Nanobody variants against an Enterobacterales lipoprotein

The surface that this nanobody covers on its target, a lipoprotein from Enterobacterales, is made of strands and their neighbouring loops. It offers aromatic rings, exposed backbone, and both acidic and basic side chains.

The target sequence is: MNHYLRAFVISFFLTGCGNHLVFEPNKLPDGYIDQEYYVPITISGGTGPVVDLSYEIHPSNSGLKLVFSEKKYYTKYVYNNFTIEGKPQLQGIVTINIRGGVVASAGQYFEKQYEINIQK

The starting nanobody is: ELQLVESGGGLVQAGGSLTVSCAASGFTFSNSPMGWSRQAPGKERELVAAINILGSTDYADTVKGRFTISRDNAKNTLYLQMNSLKPEDTAMYYCAKRILRRGSSSTYWGQGTQVTVSG

Computed backbone of the complex, before any changes:
């Protein structure tokens, strides 16, 4: 029996994937070379907590990272709150692609792309 | 390019222990959920263990309490410590990376490492 094919279709009222998720802020402020960058992010509006997440930062040597809170839903860490932080190392556009899923909802996988303009 | 290379498989007696490893490259390992799956001859591939980017783990009921998944993000390496091995654990063990896309998910697999439990 394939564990990730174990299905309860939780069809509350909507069938769209990620259509209700709100990322606050929706857009990120500019950053500056070698200056501390710190922006808290909240994901809300889903049918449940965000429990599956991966991300990529380009360029990978940007000097920025995501730092997640230790908040839990029952026994598992959840990804609804994190910060984008660090000291940017490269002038230009940093892209952050975030992909994930909310609890036990078929087709509730989302993608969010952020851009940060890093100035000298 | 994305690569997952498993190693550490072998022949072990029932009741024994074995650790298998997965070397990952071509992506930012620390930012990705990872897992182990296995496939015995004539059976469907099954998820054995999973670990998320914050270190939370899940296990198949058949291995819970005997197997431990862990990750070393500094070495881009995923581990599966297998204790109290049984002949039923004989399988090809695959390192797995979740590929999440809008509306779907899929899995990238390595080449696998054979674990054979005798006795």
């Amino acid at each position: 029996m394939n564990h990730y094919l174990r299905a309860f279709v939780i069809s509350f009222f909507l069938t769209g994937c990620g259509n209700h998720l709100v990322f606050e802020p929706n857009k990120l402020p500019d950053g500056y070379i070698d200056q501390e960058y710190y922006v808290p992010i909240t994901i809300s509006g889903g049918t449940g907590p965000v429990v599956d997440l991966s991300y990529e930062i380009h360029p990978s040597n940007s000097g920025l990272k995501l730092v997640f809170s230790e908040k839990k839903y029952y026994t598992k860490y959840v990804y609804n709150n994190f910060t984008i932080e660090g000291k940017p190392q490269l002038q230009g556009i940093v892209t952050i692609n975030i992909r994930g899923g909310v609890v036990a909802s078929a087709g509730q996988y989302f993608e969010k792309q952020y851009e940060i303009n890093i100035q000298k | 390019e994305l690569q997952l290379v498993e190693s550490g498989g072998g022949l072990v007696q029932a009741g024994g222990s074995l650790t298998v490893s997965c070397a990952a490259s071509g992506f930012t390992f620390s930012n990705s959920p990872m897992g182990w799956s296995r496939q015995a001859p004539g059976k469907e591939r099954e998820l054995v263990a999973a670990i998320n980017i914050l270190g939370s783990t899940d296990y198949a009921d058949t291995v819970k309490g005997r197997f431990t998944i862990s990750r070393d993000n500094a070495k881009n390496t995923l581990y599966l410590q297998m204790n109290s091995l049984k002949p039923e654990d004989t399988a090809m063990y695959y390192c797995a990376k979740r590929i999440l896309r809008r509306g779907s998910s899929s899995t990238y697999w390595g080449q696998g490492t054979q674990v054979t439990v005798s006795g």

All structures and binding effects here come from computation, not experiment. Numbering runs sequentially along each chain and follows no antibody scheme. Each round makes replacements in the reference, the best nanobody so far, whose binding loops are CDR1, CDR2 and CDR3.

1. What does Ile53Val/Ser105Gln do, given that Ile53 in CDR2 rests against the target's Tyr55, Phe68 and Tyr79, and Ser105 in CDR3 against its Tyr109? The pair is predicted to weaken binding, and the start remains the reference. No reliable pose emerges. Valine, one carbon shorter, may fill the aromatic patch less well, although the glutamine could also be responsible.

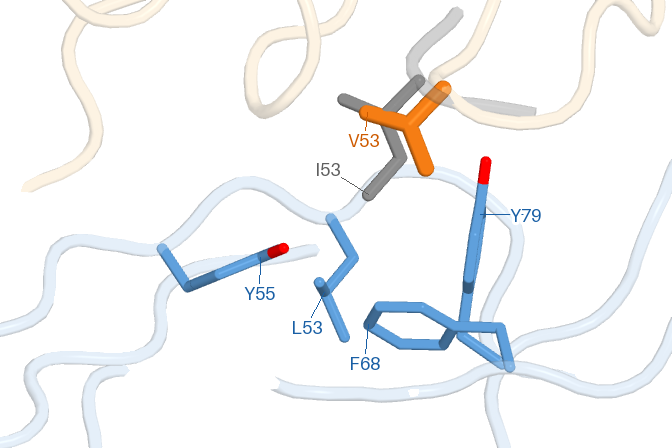
Ile53Val, with the old side chain in gray, the new one in orange, and target Leu53, Tyr55, Phe68 and Tyr79 in blue. The close-ups each come from a single predicted structure, whose polar contacts are dashed; only those that persist from model to model count as bonds in the text.

2. How does Ser32Tyr/Arg102Tyr fare, when Ser32 in CDR1 only grazes target Ser54 and Arg102 in CDR3 contacts target Glu111? Predicted binding is about the same, so the reference stays. In a shifted pose, Tyr32 lies against target Ser54 and Glu56, hydrogen bonding to the latter, while Tyr102 meets target Asp52 and Ala104. CDR3 gains backbone hydrogen bonds, but its Arg98 loses a salt bridge to target Asp52, so gains and losses may cancel.

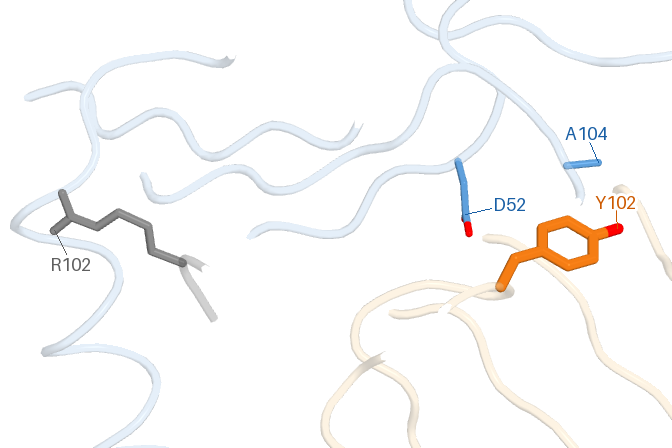
Arg102Tyr near target Asp52 and Ala104, with the old binder laid onto the new pose.

3. Thr28 in CDR1 has no steady target contact, and Ser56 in CDR2 just brushes target Lys76 and Tyr77, so what comes of Thr28Asn/Ser56Phe? It is predicted to weaken binding and is dropped. The variant cannot be placed with confidence. A phenyl ring may be too bulky beside that target loop, but the two effects cannot be separated.

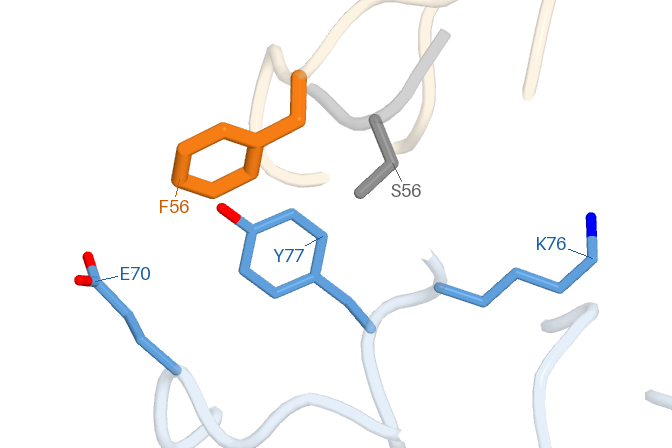
Ser56Phe beside target Glu70, Lys76 and Tyr77.

4. What about Phe27His/Arg98Phe? Phe27 in CDR1 makes no lasting contact, while Arg98 in CDR3 forms a salt bridge with target Asp52 and a hydrogen bond with target Tyr109. Weaker binding is predicted, and the reference stands. There is no dependable pose to inspect. Phenylalanine cannot supply arginine's polar bonds, though histidine might also disturb the shape of CDR1.

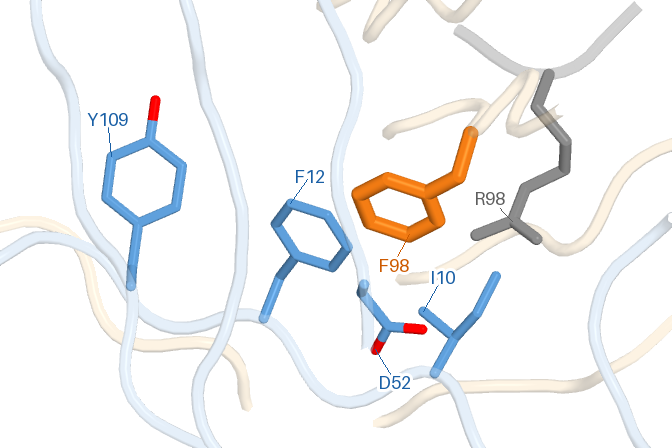
Arg98Phe with target Ile10, Phe12, Asp52 and Tyr109.

5. What happens with Ser32Phe alone, at the serine that hardly reaches target Ser54? This replacement is predicted to strengthen binding, and the variant becomes the reference. The ring settles against target Ser54 and Glu56. Binder Pro33 and Leu100 pick up target Asp52 and Leu53 respectively, while some CDR3 contacts with target Tyr109 and Glu111 lapse. The ring probably covers strand surface that serine leaves open.

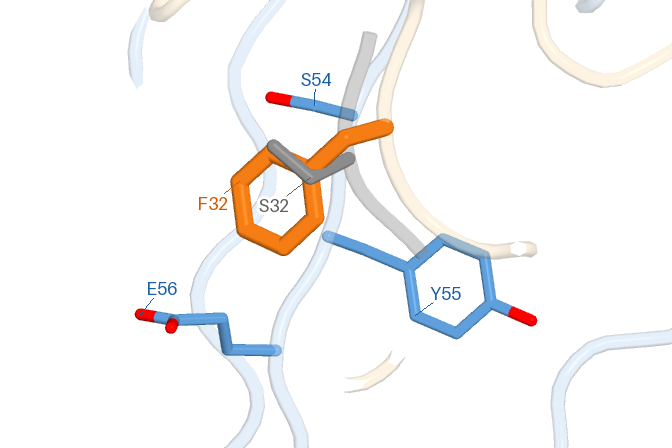
Ser32Phe beside target Ser54, Tyr55 and Glu56.

6. And Asn31Phe, one position earlier? Asn31 lies against target Tyr55 and hydrogen bonds to both its backbone and its side chain. The replacement is predicted to weaken binding greatly and is discarded. No trustworthy pose results, but the likely cost is the loss of asparagine's amide, whose hydrogen bonds a phenyl ring cannot reproduce.

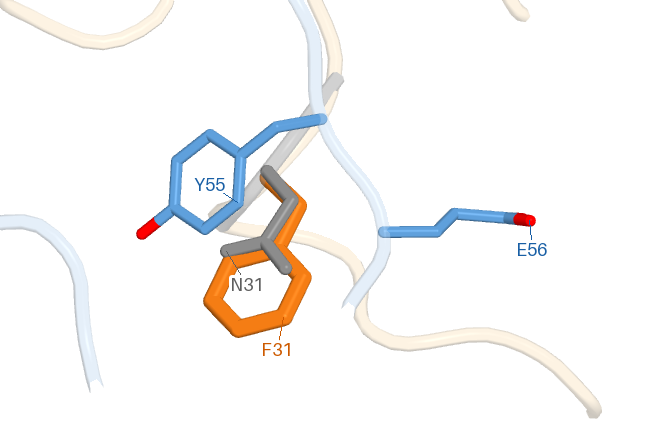
Asn31Phe beside target Tyr55 and Glu56.

7. Where does Phe32Gly/Ser106Gly lead, with Phe32 covering target Ser54 and Glu56, and Ser106 in CDR3 lacking a steady partner? It leads to much weaker predicted binding, so the reference holds. The pose is uncertain. Losing the ring is a plausible cause in light of round 5, and either glycine may also loosen its loop.

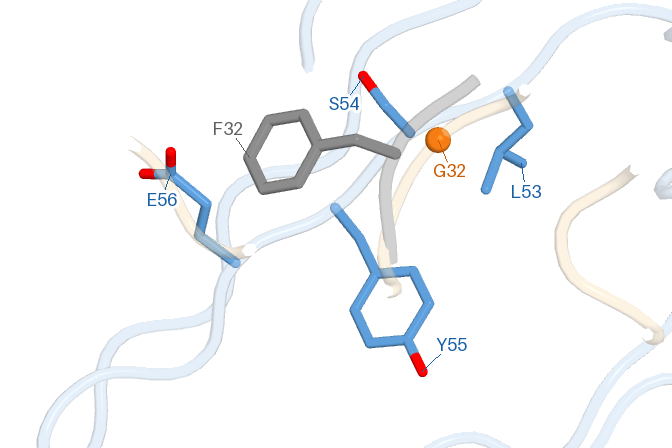
Phe32Gly alongside target Leu53, Ser54, Tyr55 and Glu56.

8. Binder Asn52 in CDR2 hydrogen bonds to target Tyr79, and Arg101 in CDR3 sits near the similarly charged target Arg99, so what follows from Asn52Asp/Arg101Tyr? The pair is predicted to strengthen binding greatly and is carried forward. Binder Asp52 keeps the bond to Tyr79. Tyr101 rests on target Asp52, bonds to it through the backbone, and hydrogen bonds to target Lys76. Binder Ile99 also gains contacts with target Ser54 and Arg99. Better seating of CDR3 or a better charge balance may contribute, but neither replacement is tested alone.

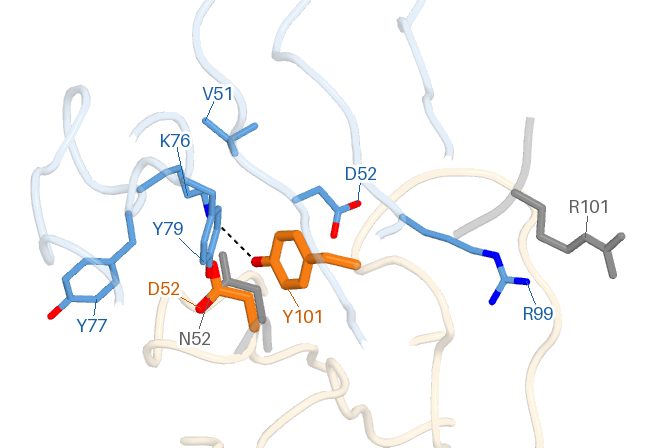
Asn52Asp/Arg101Tyr among target Asp52, Lys76, Tyr79 and Arg99.

9. What is the effect of Ser56Val, now that Ser56 leans on target Lys76 and hydrogen bonds to the backbone of target Tyr77? Binding is predicted to weaken, and serine stays. Valine makes neither contact and only skims target Lys71, while binder Leu54 trades target Tyr77 for Val78. This loop seems to suit a small side chain with a hydroxyl.

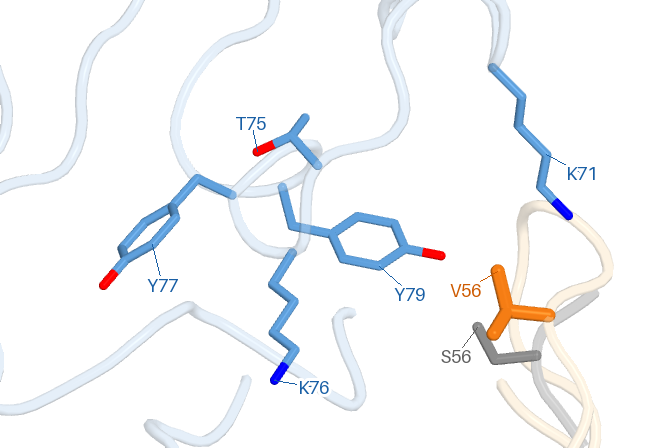
Ser56Val near target Lys71, Lys76 and Tyr77.

10. How does Phe32Thr/Leu100Phe compare? Phe32 covers target Ser54 and Glu56, and Leu100 in CDR3 nestles among target Asp52, Arg99, Gly100 and Tyr109. The combination is predicted to weaken binding sharply and is set aside. The pose moves, leaving Thr32 scarcely touching Ser54 and Phe100 against target Arg99, Tyr109 and Glu111. Binder Ile99 loses its backbone bond to Ser54. The missing ring at position 32 is a reasonable suspect, though this round cannot judge either replacement separately.

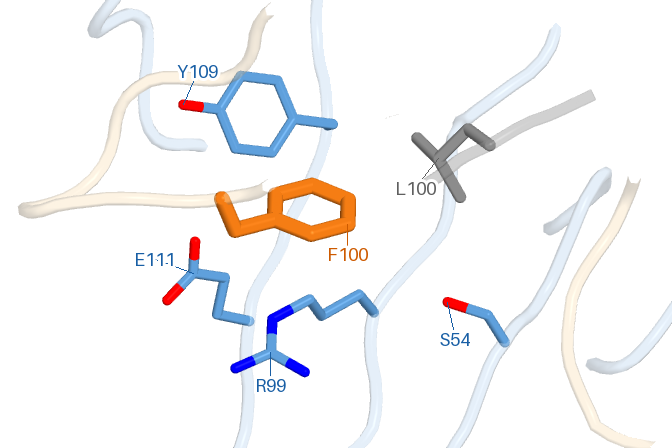
Leu100Phe with target Ser54, Arg99, Tyr109 and Glu111, the old binder laid onto the new pose.

11. What do the longer side chains of Ser56Arg/Gly103Gln bring, where Ser56 holds target Lys76 and Tyr77 and Gly103 in CDR3 grazes target Tyr109? They are predicted to weaken binding, and neither is kept. Gln103 does reach Tyr109, but Arg56 retains only a glancing contact with Tyr77. As with valine, losing serine's hydrogen bond probably matters.

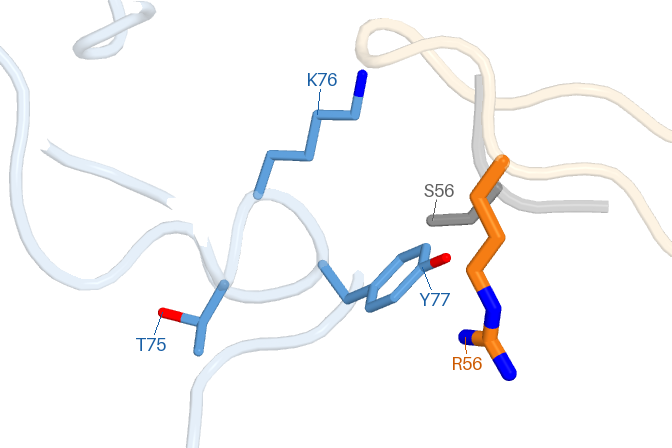
Ser56Arg beside target Thr75, Lys76 and Tyr77.

12. With Asn31 bonded to target Tyr55, and the backbone of Thr57 in CDR2 bonded to target Lys76, what does Asn31Met/Thr57Glu do? It is predicted to weaken binding by a wide margin, leaving the reference in place. No convincing pose is found. Methionine lacks the amide, just as phenylalanine does in round 6, although the glutamate may add to the loss.

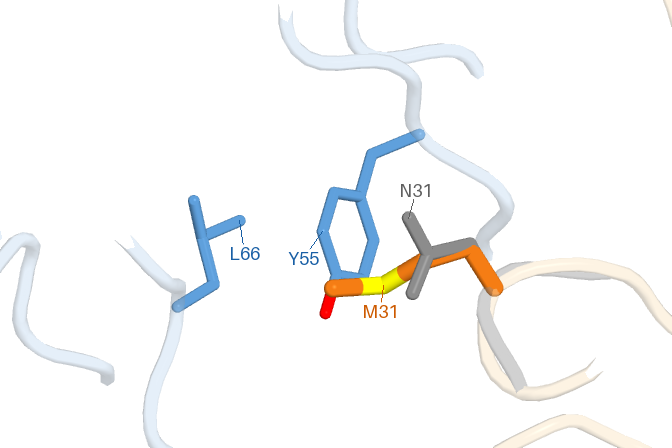
Asn31Met near target Tyr55 and Leu66, with the variant laid onto the earlier design's pose.

13. How does the aromatic patch take Ile53Tyr/Leu54Ser? Ile53 touches target Tyr55, Phe68 and Tyr79, and its neighbour Leu54 touches target Phe68, Tyr77 and Tyr79. Far weaker binding is predicted, and the pair is dropped. Without a reliable pose the cause is uncertain, but tyrosine may crowd the patch while serine leaves part of it uncovered.

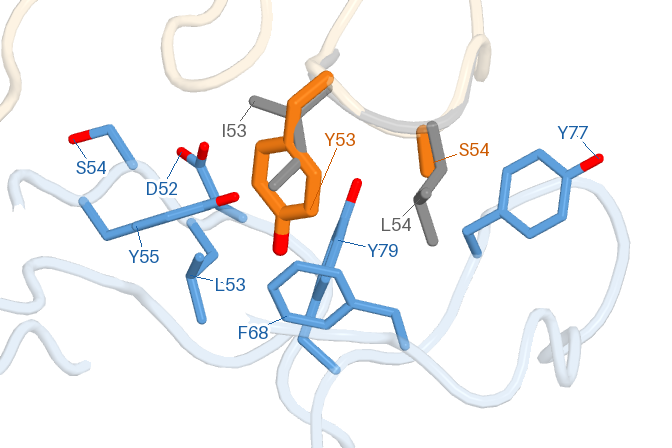
Ile53Tyr/Leu54Ser with target Tyr55, Phe68, Tyr77 and Tyr79, the variant laid onto the earlier design's pose.

14. What if Ile53Pro alone changes the residue facing target Tyr55, Phe68 and Tyr79? Proline is predicted to weaken binding greatly, so isoleucine remains. Pro53 makes only faint contact with target Leu53 and Tyr79. Binder Asp52 now lies near the target's own Asp52, and binder Ile99 loses its backbone bond to target Ser54. Poorer hydrophobic coverage and a constrained backbone probably unsettle the wider interface.

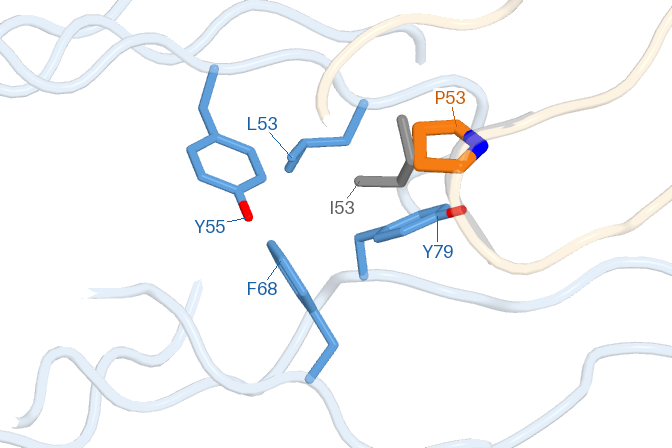
Ile53Pro facing target Leu53, Tyr55, Phe68 and Tyr79.

15. Binder Ile99 lies against target Arg99 and bonds through its backbone to target Ser54, so how does Ile99Thr fare? Predicted binding is essentially unchanged, and the reference keeps isoleucine. Threonine preserves both interactions, presumably because it branches similarly and the hydrogen bond belongs to the main chain.

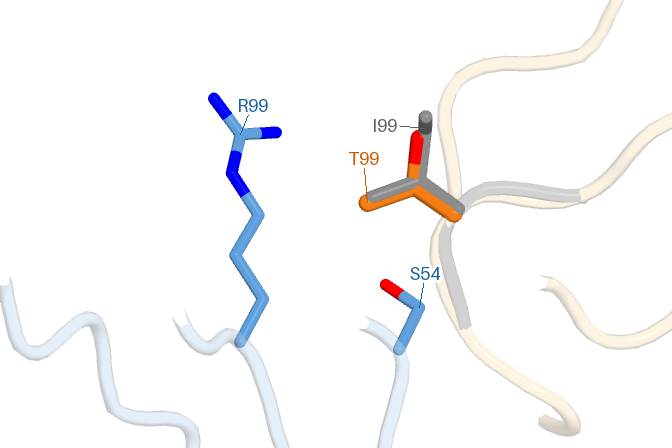
Ile99Thr with target Ser54 and Arg99.

16. What results from Leu100Phe/Tyr101Arg, when Leu100 sits among target Asp52, Arg99, Gly100 and Tyr109, and Tyr101 engages target Asp52 and Lys76? The pair is predicted to strengthen binding and enters the reference. Phe100 keeps all of leucine's partners. Arg101 retains the backbone bond to target Asp52 and adds a bond to the backbone of target Val51, despite lying against the positive Lys76. Binder Arg102 gains a salt bridge to target Asp52 and a bond to the backbone of target Val102. Fuller packing and these polar links may together explain the gain. Evidently the tyrosine from round 8 is dispensable in this setting.

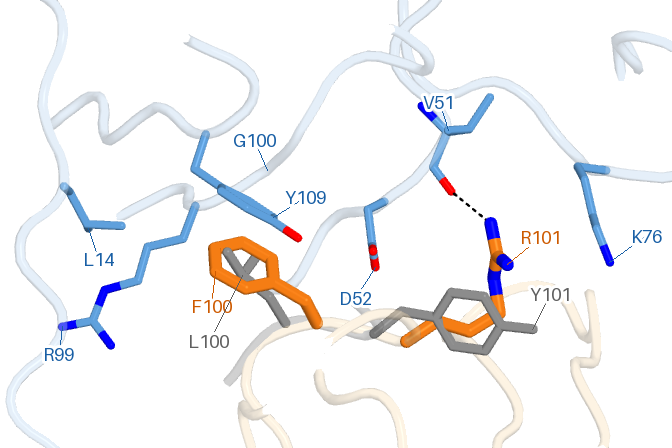
Leu100Phe/Tyr101Arg among target Val51, Asp52, Lys76, Arg99 and Tyr109, with the old binder laid onto the new pose.

17. What does Asp52Asn/Arg102Lys do, given that binder Asp52 bonds to target Tyr79 and Arg102 holds target Asp52 and Val102? Although chemically modest, it is predicted to weaken binding greatly and is not kept. Asn52 still bonds to Tyr79, but the pose shifts, Lys102 finds no steady partner, and binder Ser56 and Thr57 lose their hold on the target's Lys76 loop. Lysine may fail to reproduce arginine's bonding geometry, and removing the negative charge from CDR2 may also count.

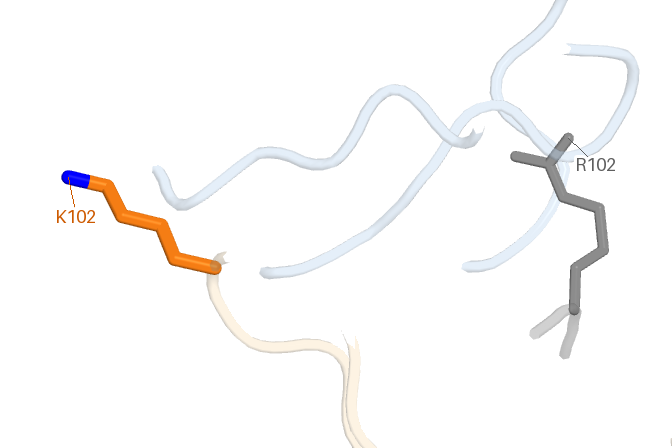
Arg102Lys, with the old binder laid onto the new pose and no target residue close enough to be drawn.

The best design overall is the reference from round 16, which is predicted to bind far more strongly than the start. It carries Ser32Phe/Asn52Asp/Leu100Phe, with position 101 back at its original arginine, and its interface is modelled with confidence.

Its sequence is: ELQLVESGGGLVQAGGSLTVSCAASGFTFSNFPMGWSRQAPGKERELVAAIDILGSTDYADTVKGRFTISRDNAKNTLYLQMNSLKPEDTAMYYCAKRIFRRGSSSTYWGQGTQVTVSG

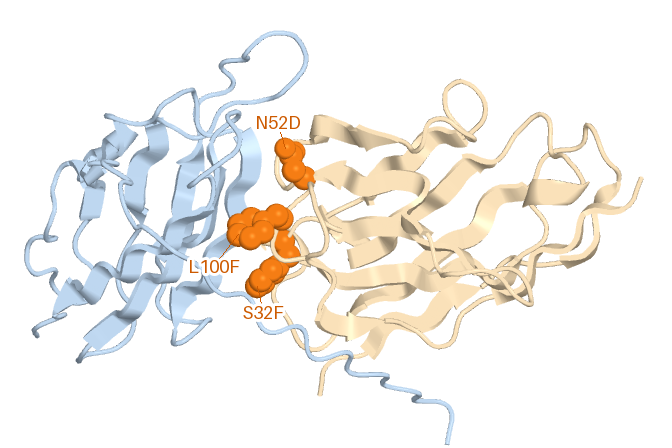
The whole final complex, with the target in pale blue, the binder in pale orange, and side chains that differ from the start as orange spheres.

What, then, does this target want from a binder? In CDR1, the predictions favor asparagine at 31 to hydrogen bond with target Tyr55, and an aromatic ring at 32 to cover target Ser54 and Glu56. In CDR2, they favor the branched hydrophobic Ile53 and Leu54 against the aromatic patch around target Phe68 and Tyr79, and a small hydrogen-bonding serine at 56. Binder Thr57 and Asp58 help hold target Lys76. Aspartate at binder position 52 accompanies the best predictions, though its effect is never isolated.

In CDR3, the predictions favor backbone hydrogen bonds to target Asp52 and Ser54, a large hydrophobic residue at 100, and an arginine at 102 that can pair with target Asp52. Binder Phe100 and Arg101 are supported as a pair, while position 99 accepts isoleucine or threonine. The changes to avoid, on these predictions, are removing the amide at 31 or the ring at 32, reshaping the hydrophobic pair at 53 and 54, and enlarging residue 56. Replacing binder Arg98 or Arg102 also calls for caution, although that evidence comes only from paired replacements.